# A nanobody against an NlpC/P60 domain-containing protein

The target was an NlpC/P60 domain-containing protein from Verrucomicrobiota.

Target sequence: MNAPVSVQRAIWAANQLRTKPYRFGGGHKTFHDNAYDCSGTVSYALAGAGLVSVPLSSKEFRAFGSRGPGKWITVYARNGHTFAIIAGLRLDTTSPHNPSRRWAPRWQPTERTPRGFEARHPFGL

Starting nanobody, numbered sequentially: QVQLQESGGGLVQPGGSLRLSCAASGSVSSILMTGWYRQPPGKQREWVATILSTGYVFYADSVKGRFAISRDNAKNTVYLQMNDLKPEDTAVYYCNAITSDEDSWGQGTQVTVSS

All structures and binding effects described here came from computation rather than measurement.

## CDR2 and CDR3

The first design was Leu52Phe + Ser53Arg + Ser100Phe. In CDR2, Leu52 had packed on the target's Leu89, which Ser53 only grazed; in CDR3, Ser100 had hydrogen-bonded to the target's Arg106 and Trp107. Per the model, these replacements probably lowered affinity sharply. No reliable pose emerged, perhaps because of the added bulk, and the starting sequence remained the template.

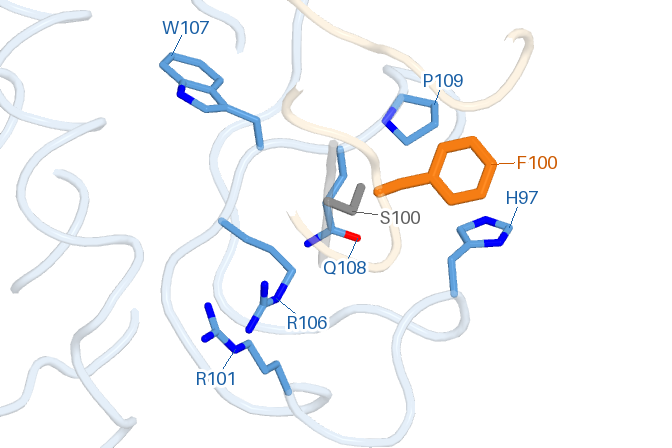
Ser100Phe near the target's Arg106 and Trp107, with the old side chain gray, the new one orange and target residues blue. The close-ups each come from a single predicted structure, whose polar contacts are dashed; the description keeps to bonds found in a majority of the models.

Next came Phe58Ile + Ile98Tyr + Asp101Glu. On the target, Phe58 had touched Ala3, Gln8 and Ile11, Ile98 had touched Arg18, and Asp101 had formed salt bridges with Arg101 and Arg106. Of the template and this variant, the better predicted binder was the variant, which became the template. Ile58 kept the target's Gln8 and Ile11, while Glu101 kept the Arg101 bridge. Tyr98 packed on the target's Arg18 and Trp107 and hydrogen-bonded to the Trp107 backbone. That pairing of ring and hydroxyl plausibly helped, though it was not tested alone.

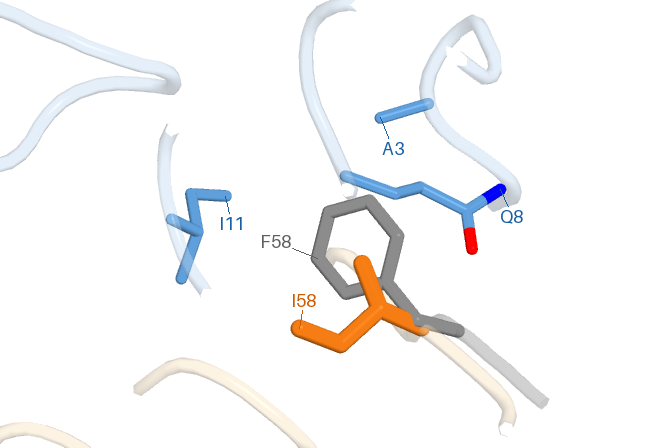
Phe58Ile beside the target's Ala3, Gln8 and Ile11.

Met33Tyr + Tyr98Phe changed CDR1's Met33 and CDR3's Tyr98, both of which had rested on the target's Trp107. With these in place, the target was predicted to be engaged less well than by the template. Tyr33 reached the target's Ile11 and Asn15 instead, and Phe98, lacking a hydroxyl, lost the bond to Trp107. The binder's Leu32 also left the target's Leu89, Gln108 and Pro109, so new contacts seemed to come at the expense of old ones.

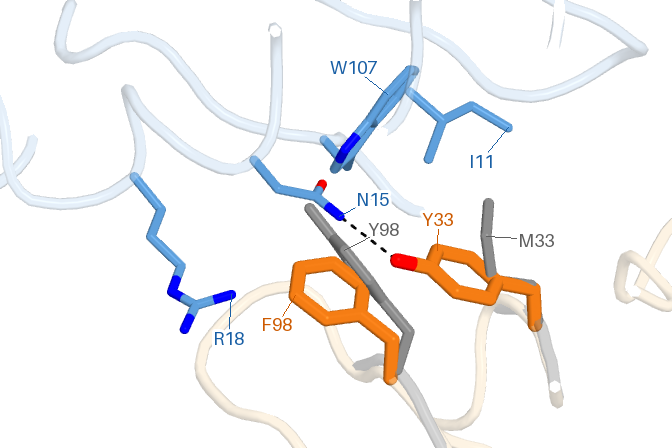
Tyr98Phe and Met33Tyr near the target's Asn15, Arg18 and Trp107, with the old binder laid onto the new pose.

In Tyr56Phe + Tyr59Ser + Ser100Pro, Tyr56 had covered the target's Met1, Trp72 and Ala87, and the Tyr59 backbone had bonded to its Gln8. Ser100 had touched the target's Arg101, Arg106 and Gln108. When these replacements entered the template, predicted binding improved, and all were carried forward. Phe56 kept the target's Met1 and Ala87, while Ser59 made no lasting contact. Pro100 packed on the target's Pro96 and Gln108 and retained a backbone bond to Arg106, and Glu101 gained a bond to the target's His97. Proline restricts the backbone and may have steadied CDR3.

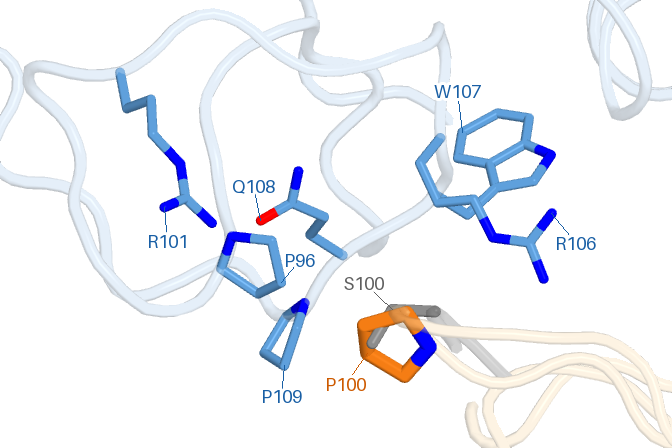
Ser100Pro among the target's Pro96, Arg106 and Gln108.

## Around the target's Trp107, Leu89 and Arg18

Met33Leu + Tyr98Leu revisited the pair on the target's Trp107, where Tyr98 now also touched Arg106. The computed verdict was a large loss. Leu33 still packed on Trp107, but Leu98 gave up both the hydrogen bond and the Arg106 contact. Pro100 and Glu101 also released the target's Pro96 and His97, suggesting that the tyrosine had supported the neighboring loop.

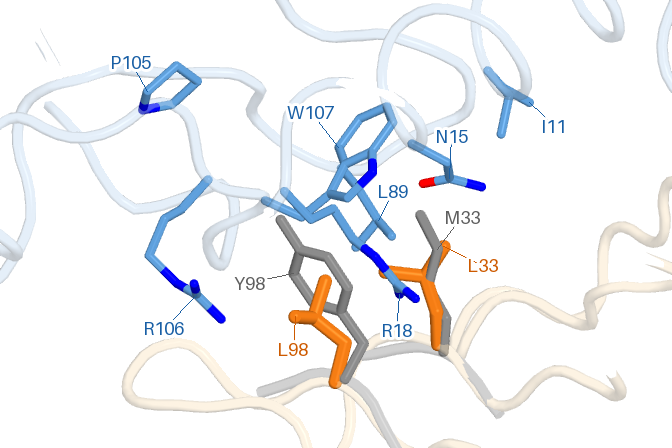
Tyr98Leu and Met33Leu around the target's Arg18, Arg106 and Trp107.

Leu52Trp + Asn96Leu replaced a leucine lying on the target's Ile11 and Leu89 and a CDR3 asparagine bonded to its Arg18. The model indicated that affinity probably fell steeply. Trp52 kept both partners, but nearby Thr54 came off the target's Gly88 and Leu89, possibly through crowding. Leu96 could only pack against Arg18, which also lost its hydrogen bond from the binder's framework Tyr37.

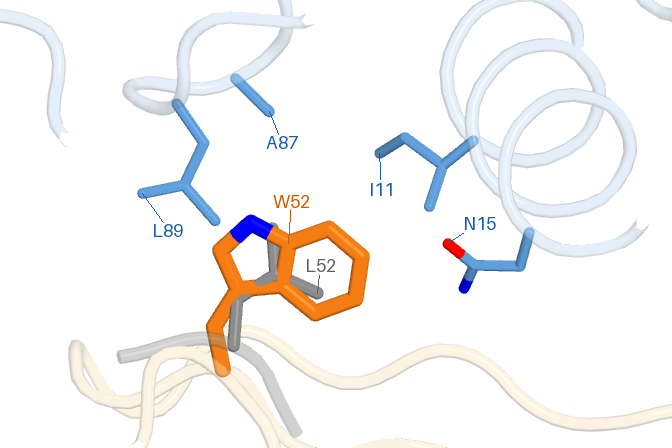
Leu52Trp beside the target's Ile11 and Leu89.

The next design was Thr54Ser + Ile58Phe + Tyr98Leu. Thr54 had bonded to the target's Ala87 backbone and packed on Gly88 and Leu89; Ile58 had met its Gln8 and Ile11, and Tyr98 its Arg18, Arg106 and Trp107. Between template and variant, the template was by far the better predicted binder. Ser54, without threonine's methyl group, merely brushed Ala87, and Leu98 again lost the Trp107 bond. Phe58 regained the target's Ala3, apparently too little to compensate.

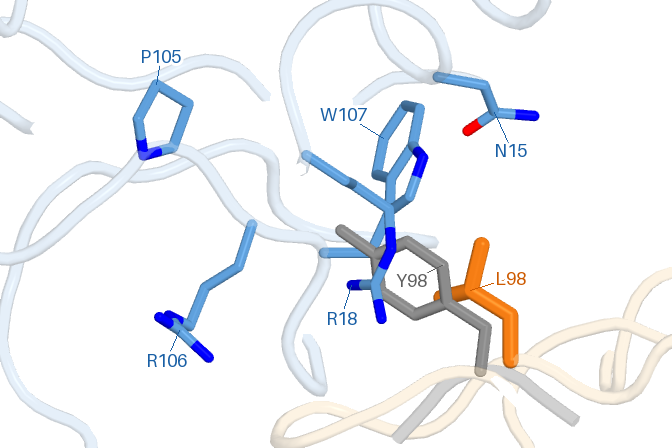
Tyr98Leu near the target's Arg18, Arg106 and Trp107.

Phe56Gln + Ile58Phe + Tyr98Phe altered the same positions 58 and 98, along with Phe56, which had packed on the target's Met1 and Ala87. With these in place, modelled engagement was much poorer than the template's. Polar Gln56 touched only the target's Trp72, while Phe58 spread onto its Ala3 and Val7. Phe98 lacked the Trp107 bond, and Tyr37 and Asn96 lost theirs to the target's Arg18. Extra packing seemed a poor substitute for these hydrogen bonds.

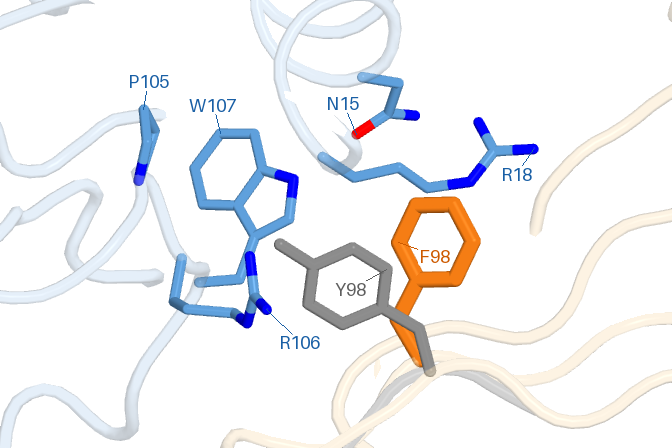
Tyr98Phe near the target's Asn15, Arg18 and Trp107.

Asn96Gly + Asp103Lys changed two CDR3 partners of the target's Arg18: Asn96 had hydrogen-bonded to it, and Asp103 had formed salt bridges with it and the target's Arg106. On their introduction into the template, predicted binding declined greatly. Neither new residue held a stable contact, and the pose shifted. Glycine has no side chain to offer, and lysine's positive charge was probably unwelcome near the arginines.

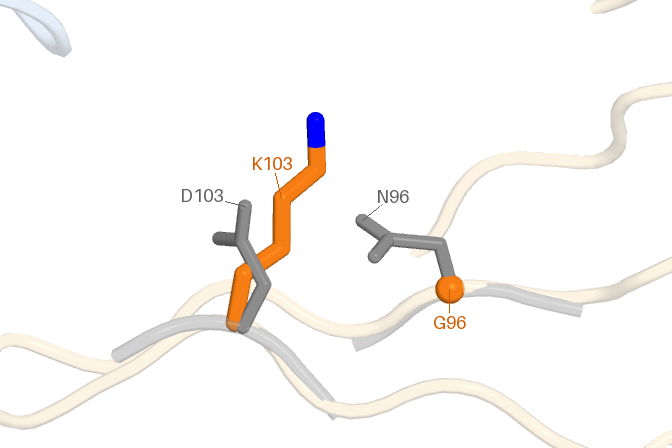
Asp103Lys and Asn96Gly, with the old binder laid onto the new pose and no target residue close enough to draw.

In Val57Leu + Tyr98Phe + Pro100Glu, Val57 had only skimmed the target's Met1, Tyr98 had bonded to its Trp107, and Pro100 had packed on its Pro96 and Gln108. The prediction was a large loss. Leu57 made a backbone bond with Met1, and Glu100 gained a salt bridge to the target's Arg101. However, the bonds from Tyr37 and Asn96 to the target's Arg18 disappeared, as did those from positions 98 and 99 to its Trp107 and Arg106. These probably mattered more.

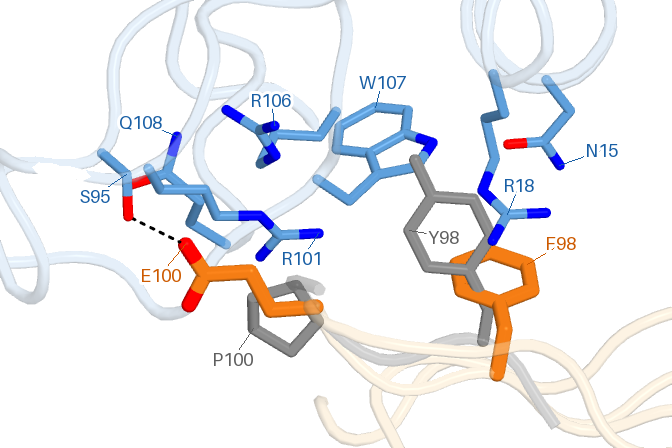
Pro100Glu and Tyr98Phe near the target's Arg18, Arg101 and Trp107.

## The target's Ile11 and neighboring surfaces

Leu52Ile + Ile58Trp + Tyr98Trp changed two residues touching the target's Ile11, plus the tyrosine bonded to its Trp107. Per the model, affinity probably dropped a long way. Ile52 kept only the target's Leu89, Trp58 extended to its Ala3 and Val7, and Trp98 lacked the Trp107 bond. Leu32 left the target's Leu89, Gln108 and Pro109, as though the larger rings had pushed CDR1 away.

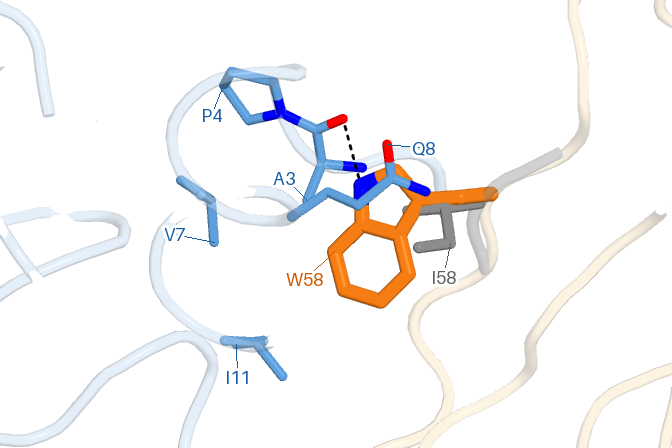
Ile58Trp near the target's Ala3, Val7, Gln8 and Ile11, with the old binder laid onto the new pose.

Leu52Phe + Tyr98Leu again replaced the leucine on the target's Ile11 and Leu89 and the tyrosine on its Arg18, Arg106 and Trp107. Of the two designs, the template was predicted to bind far better. The variant had no dependable pose, so contacts could not explain the result.

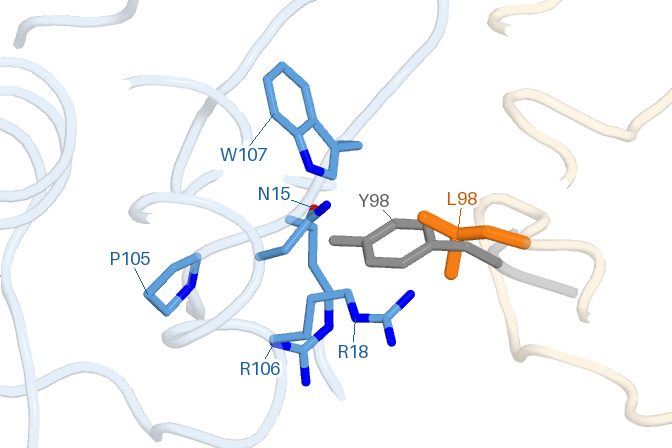
Tyr98Leu with the target's Arg18, Arg106 and Trp107.

In Met33Leu + Phe56Leu, Met33 had packed on the target's Trp107, and Phe56 on its Met1 and Ala87. With both leucines in place, the target was predicted to be engaged better, and this design became the template. Leu33 kept Trp107, while Leu56 touched the target's Met1, Ala3 and Trp72, perhaps fitting that hydrophobic patch more closely. Either could have produced the gain, but the result pointed to Tyr98Leu as the likelier problem in the earlier Met33Leu design.

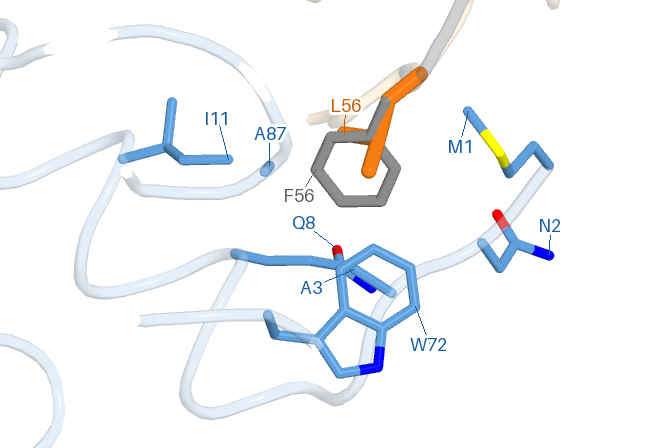
Phe56Leu among the target's Met1, Ala3, Trp72 and Ala87.

## The target's Arg106 and His97

Thr99Ser + Glu101Asp trimmed two CDR3 residues. The Thr99 backbone had bonded to the target's Arg106, and Glu101 to its His97. When these were introduced into the template, predicted binding declined. Asp101 formed a salt bridge with the target's Arg101 instead, but Ser99 had no persistent contact, and Tyr98 and Glu102 lost Arg106. The smaller side chains may have let the loop loosen.

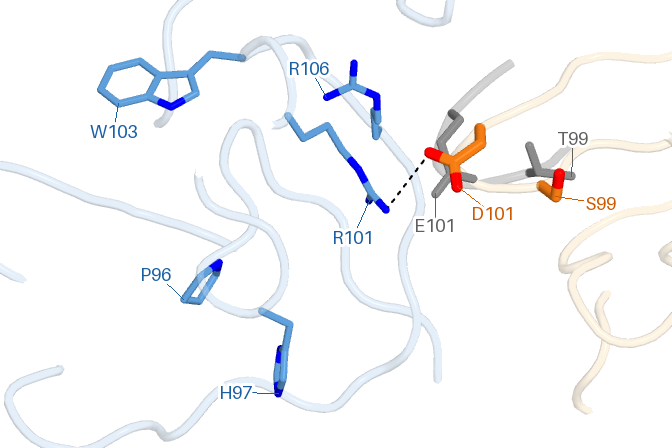
Glu101Asp and Thr99Ser near the target's His97, Arg101 and Arg106.

Ser53Gly + Tyr98His + Glu101Lys replaced residues that had, respectively, grazed the target's Leu89, packed on its Arg18, Arg106 and Trp107, and bonded to its His97. The computed outcome was a heavy loss. Gly53 made no steady contact, and Lys101 touched the target's Pro96 and His97 without a hydrogen bond. His98 preserved the Trp107 bond but left Arg18, so that bond alone seemed insufficient. Another positive charge may also have suited this arginine-rich surface poorly.

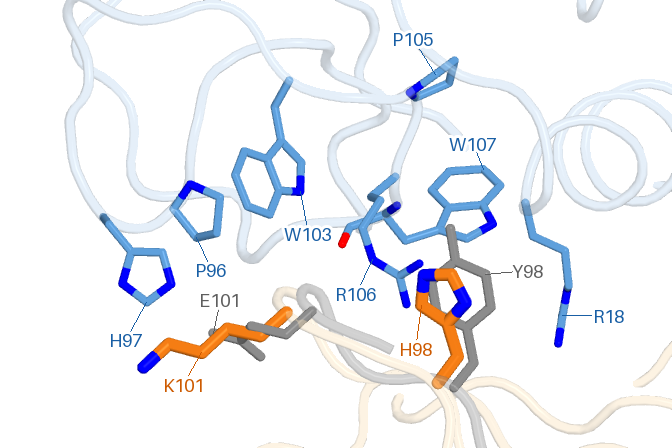
Tyr98His and Glu101Lys near the target's His97, Arg106 and Trp107.

## CDR1 and the CDR3 contacts

In Leu33Trp + Ser53Trp + Thr99Gln, the old residues had met the target's Trp107, Leu89 (only lightly) and Arg106, respectively. According to the model, affinity probably fell sharply. No credible pose was found; crowding by the tryptophans was a possible but unconfirmed cause.

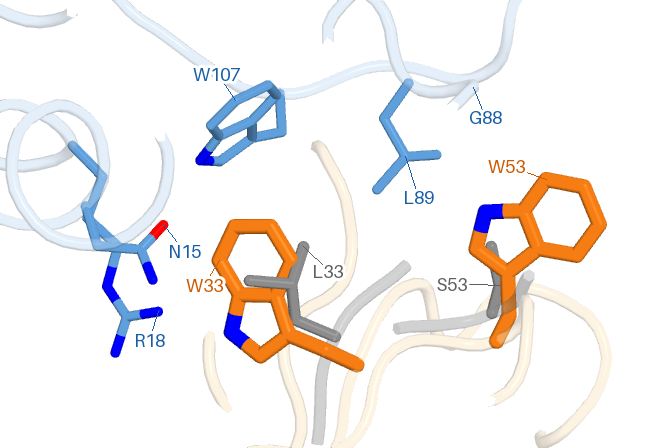
Leu33Trp and Ser53Trp near the target's Leu89 and Trp107.

Thr99Val + Asp103Asn preserved shape while changing chemistry. The Thr99 backbone had bonded to the target's Arg106, and Asp103 had bridged its Arg18 and Arg106. Of template and variant, the template was much the stronger predicted binder. Val99 lost its contact, and neutral Asn103 only packed on Arg18. As with Lys103, losing the negative charge was a likely cause, though neither replacement was isolated.

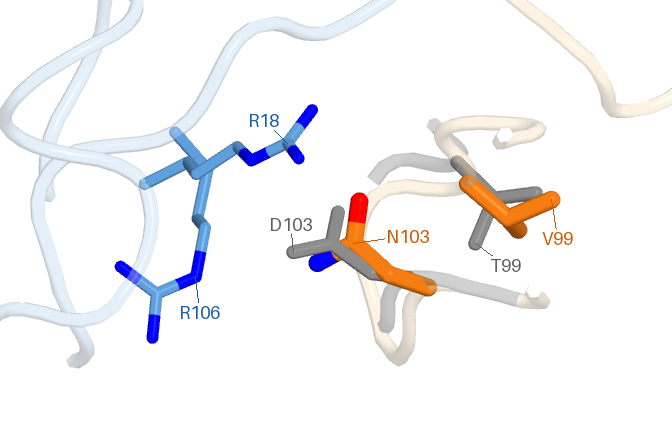
Asp103Asn and Thr99Val beside the target's Arg18 and Arg106.

Leu32Phe + Ile58Asn replaced a CDR1 leucine packed on the target's Leu89, Trp107 and Gln108 and the isoleucine on its Gln8 and Ile11. With these in place, predicted engagement was far worse than the template's. No trustworthy pose resulted, leaving the cause uncertain, although added bulk at 32 and polarity at 58 could each have disturbed hydrophobic packing.

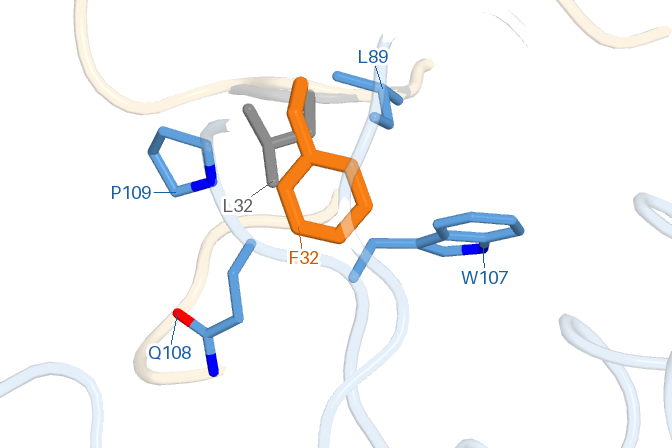
Leu32Phe near the target's Leu89, Trp107 and Gln108, with the variant laid onto the earlier design's pose.

## The whole interface

The best design overall carried Met33Leu + Tyr56Leu + Phe58Ile + Tyr59Ser + Ile98Tyr + Ser100Pro + Asp101Glu. It was predicted to bind far better than the starting nanobody, with a confidently modelled interface.

Final sequence: QVQLQESGGGLVQPGGSLRLSCAASGSVSSILLTGWYRQPPGKQREWVATILSTGLVISADSVKGRFAISRDNAKNTVYLQMNDLKPEDTAVYYCNAYTPEEDSWGQGTQVTVSS

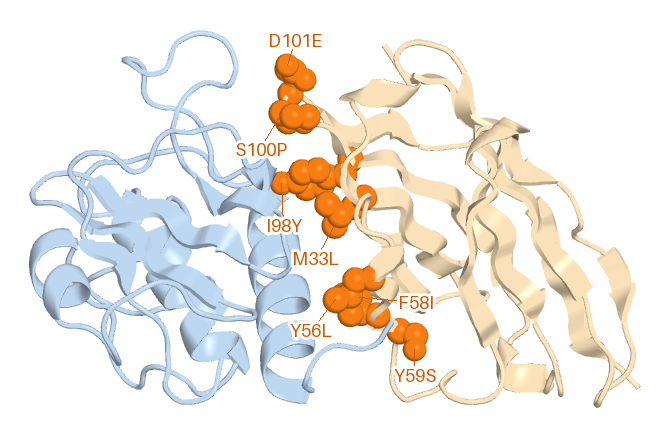
The final complex, with the target pale blue, the binder pale orange and side chains differing from the start as orange spheres.

Replacements always came in groups, so preferences at single positions remained inferences. The predictions favored polar partners for the target's Arg18 and Arg106: hydrogen bonds to Arg18 from the binder's Tyr37 and Asn96, and a negative charge at 103 to bridge both. At 98 they favored tyrosine, which packed on both arginines and bonded to the target's Trp107 backbone; every design substituting Phe, Leu, Trp or His fared worse. Thr99 and Pro100 bonded to the target's Arg106 through their backbones, and Glu101 reached its His97.

Elsewhere, the predictions favored medium-sized aliphatic side chains: Leu32 and Leu33 on the target's Trp107, Leu52 on its Ile11 and Leu89, Leu56 on its Met1, Ala3 and Trp72, and Ile58 on its Gln8 and Ile11. Thr54 on the target's Gly88 and Trp47 on its Trp12 completed the surface. The predictions argued against aromatic bulk at 32, 33, 52 and 58, polar amides at 56 and 58, lysine at 101 or 103, and gaining peripheral contacts at the expense of those around the target's Arg18, Arg106 and Trp107.